# Designing a minibinder against the ribonuclease toxin immunity protein CdiI

Target, CdiI from Pasteurellaceae: MKYFANFIGKLTTCFGTSETLAPSEKLKGLIISIQNNIIPKYTPIRESSPDGLSSCLHLMKDCVIEDQEFAAAYHCYIDAIYNDGVFLRAMYYILVEKDGYCPEWVACYYPEWNCPDPDLHFEGVRFEIGGISDIQCRADVPEEVAFFYLKKACERFMELHPEKEYSDYLQLMLDNWKPL

Starting binder: LSASLVSDMQAYIFALQLLMPLLDVYKEKGDRERVAKVYAMFIKTLNEMIADLERYIRENPGEDPKMIETLKQQIKEAKEFVEEFIAMKEKYEQ

Here is the predicted structure of the unmutated complex.
Amino acid sequence: MKYFANFIGKLTTCFGTSETLAPSEKLKGLIISIQNNIIPKYTPIRESSPDGLSSCLHLMKDCVIEDQEFAAAYHCYIDAIYNDGVFLRAMYYILVEKDGYCPEWVACYYPEWNCPDPDLHFEGVRFEIGGISDIQCRADVPEEVAFFYLKKACERFMELHPEKEYSDYLQLMLDNWKPL
Amino acid sequence: LSASLVSDMQAYIFALQLLMPLLDVYKEKGDRERVAKVYAMFIKTLNEMIADLERYIRENPGEDPKMIETLKQQIKEAKEFVEEFIAMKEKYEQ
Repeated sequence: MKYFANFIGKLTTCFGTSETLAPSEKLKGLIISIQNNIIPKYTPIRESSPDGLSSCLHLMKDCVIEDQEFAAAYHCYIDAIYNDGVFLRAMYYILVEKDGYCPEWVACYYPEWNCPDPDLHFEGVRFEIGGISDIQCRADVPEEVAFFYLKKACERFMELHPEKEYSDYLQLMLDNWKPL
Repeated sequence: LSASLVSDMQAYIFALQLLMPLLDVYKEKGDRERVAKVYAMFIKTLNEMIADLERYIRENPGEDPKMIETLKQQIKEAKEFVEEFIAMKEKYEQ
């Protein structure tokens, strides 16, 4: 593989790295195939409760956020994607594709200024709790703030899951992140 | 070079960079099925890249000749890697 790495380096010198924040349809198709077929799975770590039952991990338990609405939406979102086993997939859609990742009743997503729906015309990155019919909590934060806390979540994930495939994957995404 | 080619090539580079460490990890774990799948994705990605580069050369005869030579060399190297990765994929499918 070292000769192939040199070839990739030559391509990078010629074309640069991604300057845009919205990947092409080709990249979306390739990455979805990678995620569905070859991205490593992880087993979410469980917490023991006082009654001896295991429960979902509060991944960012020690991360203090002063804004109460953002704290609620962020922690709920991070815990949901981690405990559902989709953390690695979600980080791609949030950090790289800048499309967001919105499973049932939690969401992290970007504005869509070209969409007629005025609810999608906002600044920054949106975190929310609520299903289709009932938004319970919503916070819009600057992209740099969202990245700061998402990076902390990635670092905590790598601490709990020290395997090289996770750190290589997440670090590539963190190193290539640029604001919109 | 056109802005659309540059954007697409940057997308291919990102995908190839993502696949490289996964190949090493699955080889180390002895996960032959995933190794073969990674090689299949390398082959697919490189073939799509080659097609786009060949199309650009055909459609842009006025491009800088030094750039055309660079693109042709990239195509040649990519095709050599495709042949290597086909053989490796077949090895891990046995």

All structures and changes in binding described here were predicted by computation, and none was measured.

## Helix 3 and the edges of the interface

The first mutant, p.Gln74Tyr, retained about the predicted affinity of the starting design. In binder helix 3, Gln74 had rested against target Leu11. Tyrosine also reached target Phe7, Lys10, Cys14 and Phe15, and hydrogen-bonded to the Lys10 backbone. This broader contact brought no clear benefit, so the starting sequence remained the working design.

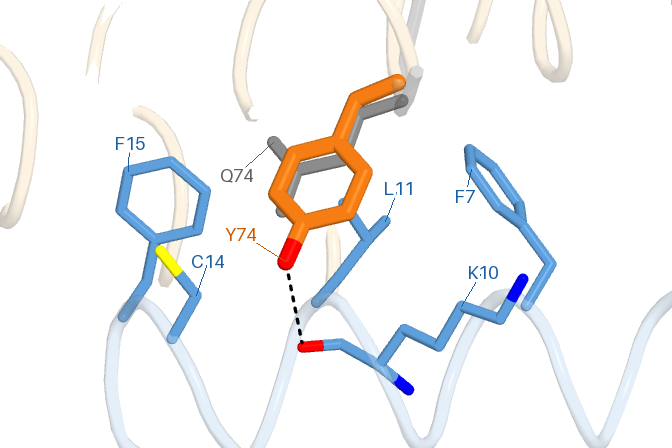
Binder p.Gln74Tyr beside target Phe7, Lys10, Leu11, Cys14 and Phe15, with the old side chain in gray, the new one in orange and target residues in blue. The close-ups each come from a single predicted structure, whose polar contacts are dashed; the text counts only contacts that most of the models share.

The mutant combining p.Lys37Thr and p.Glu77Gln was expected to keep roughly the affinity of the working design. In helix 2, Lys37 had only grazed target Asn37 and Ile38, whereas threonine settled against Ile38. In helix 3, Gln77 kept the contact with target Phe7 but gave up glutamate's salt bridge to target Lys10. Either both effects were small or they cancelled, and neither substitution was kept.

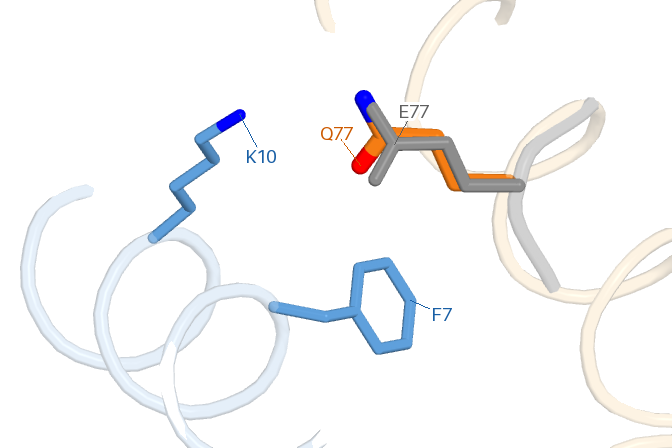
Binder p.Glu77Gln with target Phe7 and Lys10.

In predicted binding, the p.Asp24Ser mutant was essentially unchanged. Asp24, in helix 1, had just brushed target Met1, and serine made no lasting contact. Some packing shifted around binder Phe14, Gln17 and Arg34, but position 24 itself seemed to contribute little. Aspartate stayed.

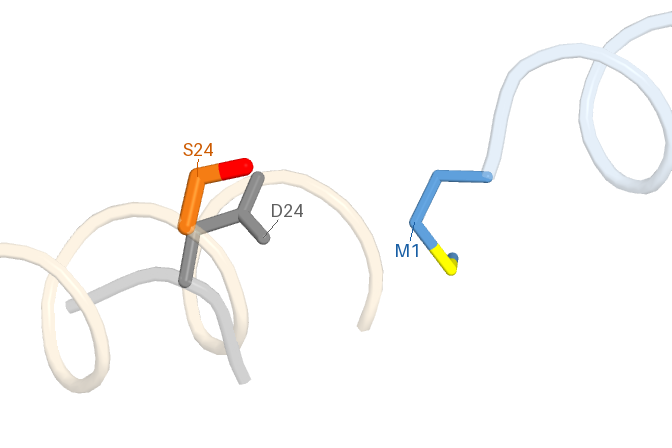
Binder p.Asp24Ser with target Met1.

## Around target Ile38 and Phe7

With p.Ser7Gln and p.Leu19Phe, both in helix 1, the working design was predicted to remain the better binder. Ser7 had no stable partner, while glutamine hydrogen-bonded to the backbone of target Ala22. Phe19 extended leucine's contact with target Ile34 to Ile38, and binder Gln17 lost touch with target Leu172. The ring may have disturbed the seating of the helix, but the two effects could not be separated. Both substitutions were dropped.

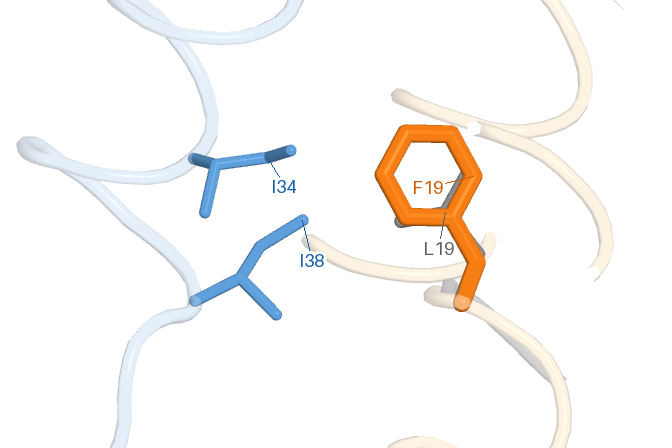
Binder p.Leu19Phe with target Ile34 and Ile38.

Incorporating p.Tyr26Lys and p.Met49Asp sharply reduced predicted affinity, and the complex could no longer be modelled with confidence. Tyr26, in helix 1, had lain against target Ile38 and hydrogen-bonded to its backbone. Met49, in helix 2, had covered target Phe7 and Leu11. Placing charges against these nonpolar surfaces would plausibly be costly, though without a reliable structure neither substitution could be singled out. The pair was discarded.

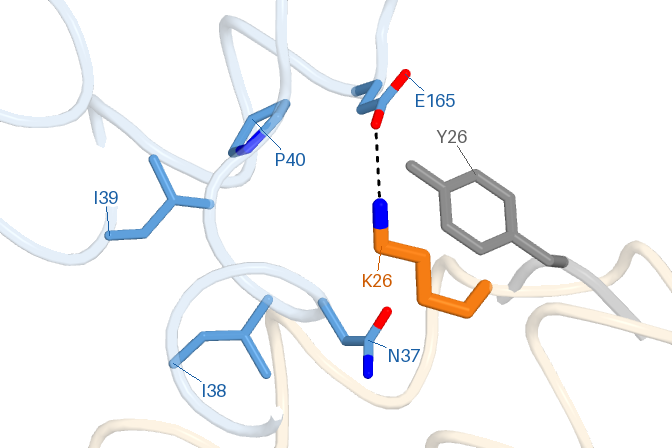
Binder p.Tyr26Lys with target Asn37, Ile38, Ile39, Pro40 and Glu165.

For p.Phe81His, predicted affinity improved over the working design. This helix 3 position met target Tyr3, Phe4 and Phe7 both before and after, so the contacts did not explain the gain. Histidine preserves a flat ring while being smaller and more polar, which may suit this spot beside the aromatic cluster. His81 entered the working design.

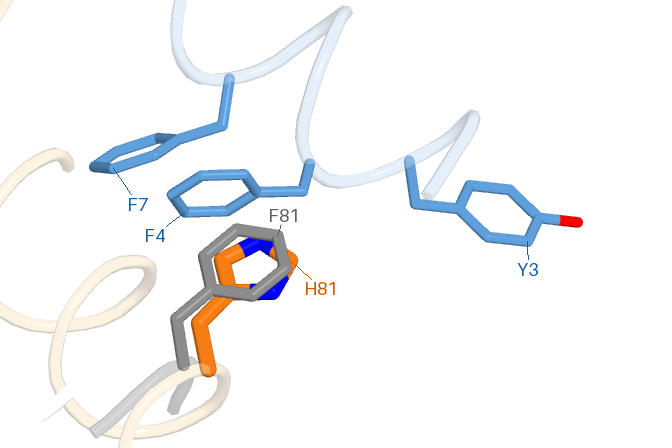
Binder p.Phe81His with target Tyr3, Phe4 and Phe7.

## Helix 1 and its neighbours

The p.Lys29Glu mutant was expected to lose affinity. Lys29, late in helix 1, had formed a salt bridge with target Glu165. Glutamate removed that attraction and put a negative charge close to another, a likely reason for the decline. Lysine was retained.

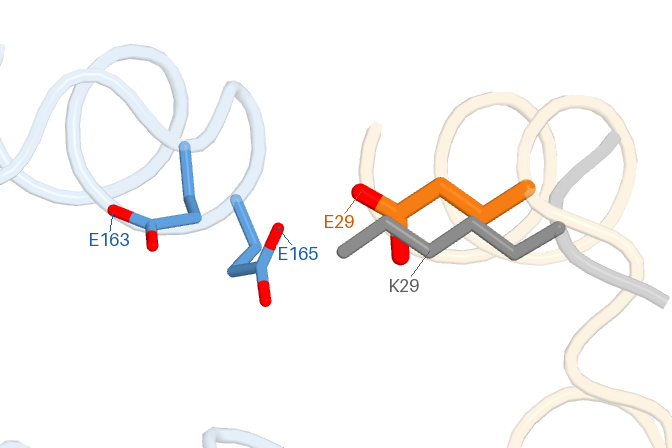
Binder p.Lys29Glu with target Glu163 and Glu165.

Modelled binding of the mutant carrying p.Ile13Tyr and p.Leu18Phe was impaired. In helix 1, Tyr13 exchanged isoleucine's contact with target Leu11 for target Ile8, Thr12 and Thr17. Phe18 kept leucine's partners, target Ile34, Tyr169 and Leu172, and added Ile39. Meanwhile binder Phe14 lost target Val96 and Asn176, and binder Pro21 lost target Asp168. The extra bulk at one or both positions may have displaced these neighbours. Neither substitution was carried forward.

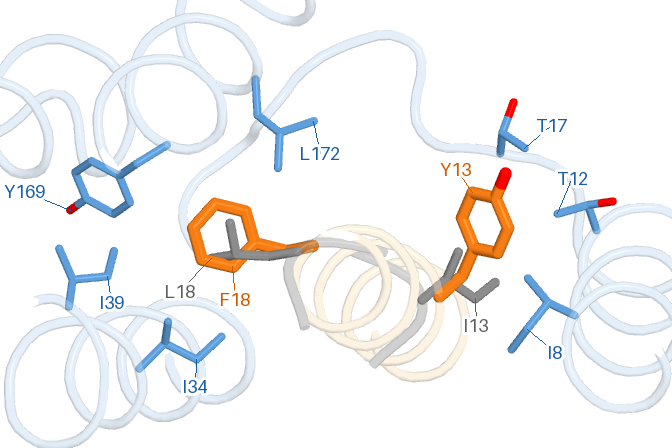
Binder p.Leu18Phe and p.Ile13Tyr with target Ile8, Thr12, Thr17, Ile34, Ile39, Tyr169 and Leu172.

If p.Val38Phe and p.Leu71Tyr were adopted, the prediction was for a weaker binder than the working design. The larger rings found no new partners: position 38, in helix 2, still met target Ile38, and position 71, in helix 3, still met target Phe15. Helix 1 shifted its contacts, gaining some with target Ala22 and Leu27, while binder Leu18 lost target Ile34 and binder Leu1 lost target Phe15. Crowding was a possible cause, and the pair was set aside.

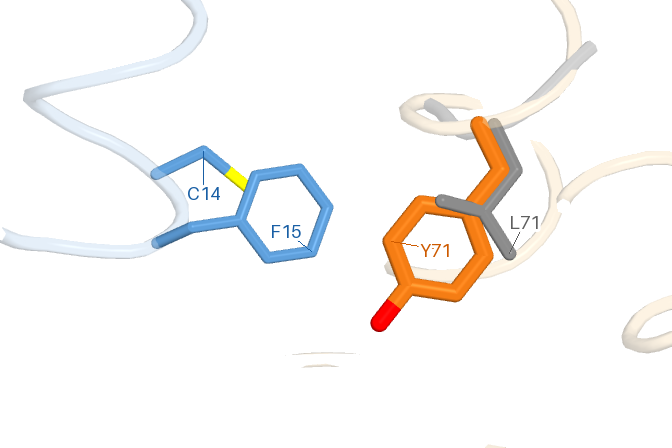
Binder p.Leu71Tyr with target Cys14 and Phe15.

## Near target Ser33, Lys164 and Phe15

Introducing p.Met41Asn and p.Leu71Asn boosted predicted affinity. Met41, in helix 2, had leaned on target Ser33, Ile34 and Ile38. Asparagine kept the Ile38 contact and hydrogen-bonded to Ser33, giving that hydroxyl a polar partner. Asn71 largely withdrew from target Phe15, which binder Gln74 now touched. The hydrogen bond was an appealing explanation, but neither substitution was tested alone. Both joined the working design.

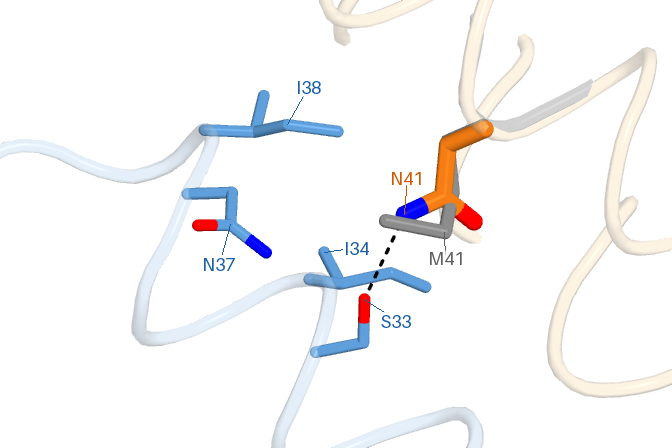
Binder p.Met41Asn with target Ser33, Ile34, Asn37 and Ile38.

With p.Val25Ala, computed affinity rose above that of the working design. Both valine and alanine touched target Lys164, but in the mutant binder Tyr26 also lay against target Glu165, and binder Met67 reached target Cys14. Alanine favors helices more than branched valine does, and its small size may have let helix 1 settle against this charged edge. Ala25 was carried forward.

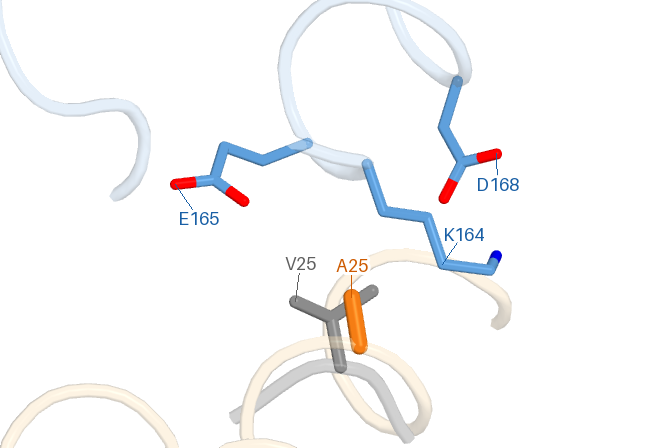
Binder p.Val25Ala with target Lys164, Glu165 and Asp168.

The p.Gln74Trp mutant was predicted to lose affinity. Tryptophan kept glutamine's contacts with target Leu11 and Phe15 and added Phe7 and Cys14. Binder Gln10 gained a hydrogen bond to target Thr20, but binder Phe14 lost target Val96 and Met173. As with tyrosine earlier, covering more surface here did not help, and the larger ring may have unsettled packing elsewhere. Gln74 stayed.

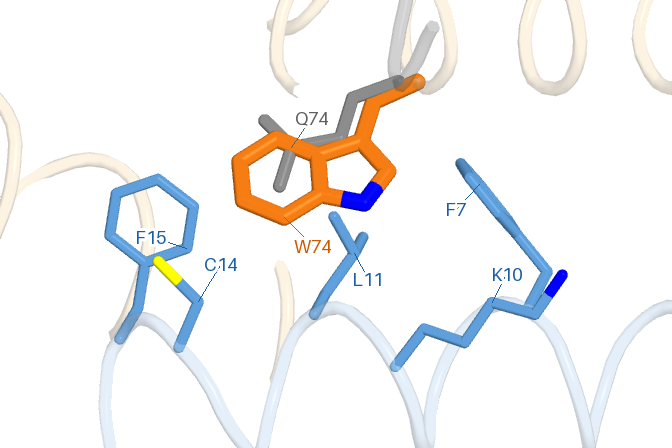
Binder p.Gln74Trp with target Phe7, Lys10, Leu11, Cys14 and Phe15.

## Facing target Glu165 and Tyr169

In the model, binding by the p.Lys29Leu mutant was severely impaired. Leucine scarcely reached target Glu165 and could not replace the salt bridge, and binder Phe14 again lost target Met173. Since both a neutral and an acidic replacement fared poorly, the positive charge probably mattered, although the contacts did not explain why leucine cost so much. Lys29 was kept.

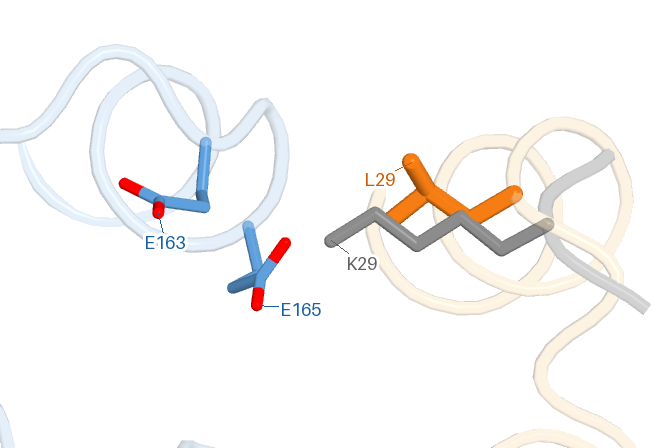
Binder p.Lys29Leu with target Glu163 and Glu165.

Had p.Leu18Ile and p.Gln74Trp gone ahead, the working design would have been the far better binder, according to the prediction. Ile18 met the same target residues as leucine (Ile34, Tyr169 and Leu172), and Trp74 repeated its earlier contacts. Binder contacts around target Cys14 and Phe15 were rearranged. Tryptophan alone had caused a smaller loss in the same working design, which suggested an added cost from isoleucine, perhaps because branching next to the backbone fitted this site poorly. Both were rejected.

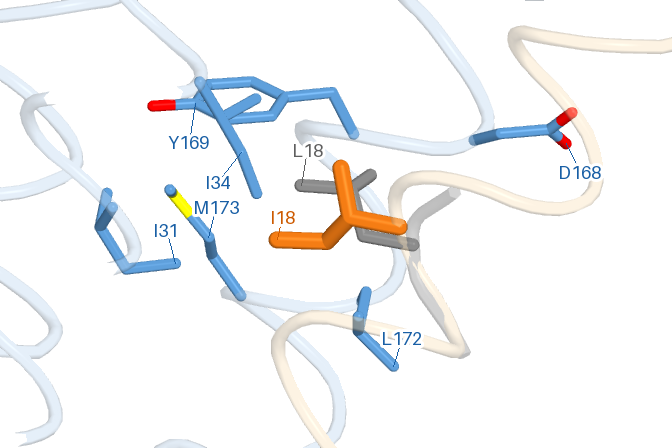
Binder p.Leu18Ile with target Ile31, Ile34, Asp168, Tyr169, Leu172 and Met173.

Combining p.Leu18Ile with p.Phe85Met greatly reduced expected affinity. Ile18 kept leucine's partners and added target Met173. In helix 3, Met85 held on to target Phe4 but lost phenylalanine's contact with target Met1. Binder Met20 also lost target Met1, and binder Leu22 lost target Ile39. The result was consistent with a penalty for Ile18, though thinner packing at position 85 could have contributed. Neither was kept.

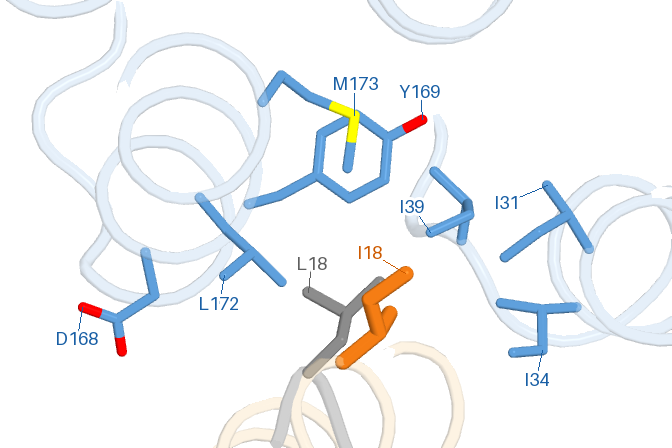
Binder p.Leu18Ile with target Ile31, Ile34, Ile39, Asp168, Tyr169, Leu172 and Met173.

## The resulting design and what CdiI wants

The best design carried p.Val25Ala, p.Met41Asn, p.Leu71Asn and p.Phe81His. It was predicted to bind far better than the starting design, with a confidently modelled interface.

Final binder: LSASLVSDMQAYIFALQLLMPLLDAYKEKGDRERVAKVYANFIKTLNEMIADLERYIRENPGEDPKMIETNKQQIKEAKEHVEEFIAMKEKYEQ

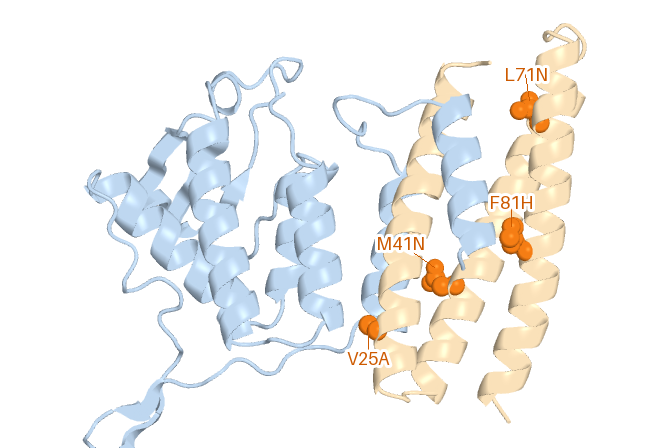
The whole final complex, with the target in pale blue, the binder in pale orange and the side chains that differ from the start as orange spheres.

The predictions favored a hydrophobic core built on binder helix 1. Phe14 sat among target Leu27, Ile31, Val96, Leu172 and Met173, and Leu18 lay against target Ile34, Tyr169 and Leu172. Every mutant that changed Leu18 fared worse, though each carried a second substitution. Binder Leu16, Met20, Phe42, Met49 and Phe85 covered the nonpolar face formed by target Met1, Phe4, Phe7, Ile8 and Leu11.

Around that core, the predictions favored a positive charge at binder position 29 for target Glu165, a small residue at 25 and histidine at 81. They also favored the pair of asparagines at 41 and 71, the former hydrogen-bonding to target Ser33. Tyr26 appeared worth preserving for its hydrogen bond to the target Ile38 backbone, while position 24 tolerated serine.

The changes to avoid, by these predictions, were removing the charge of Lys29, charging positions 26 and 49 together, and adding aromatic bulk simply to cover more surface. No mutant that enlarged a side chain into a ring improved predicted binding, and every gain came with smaller side chains.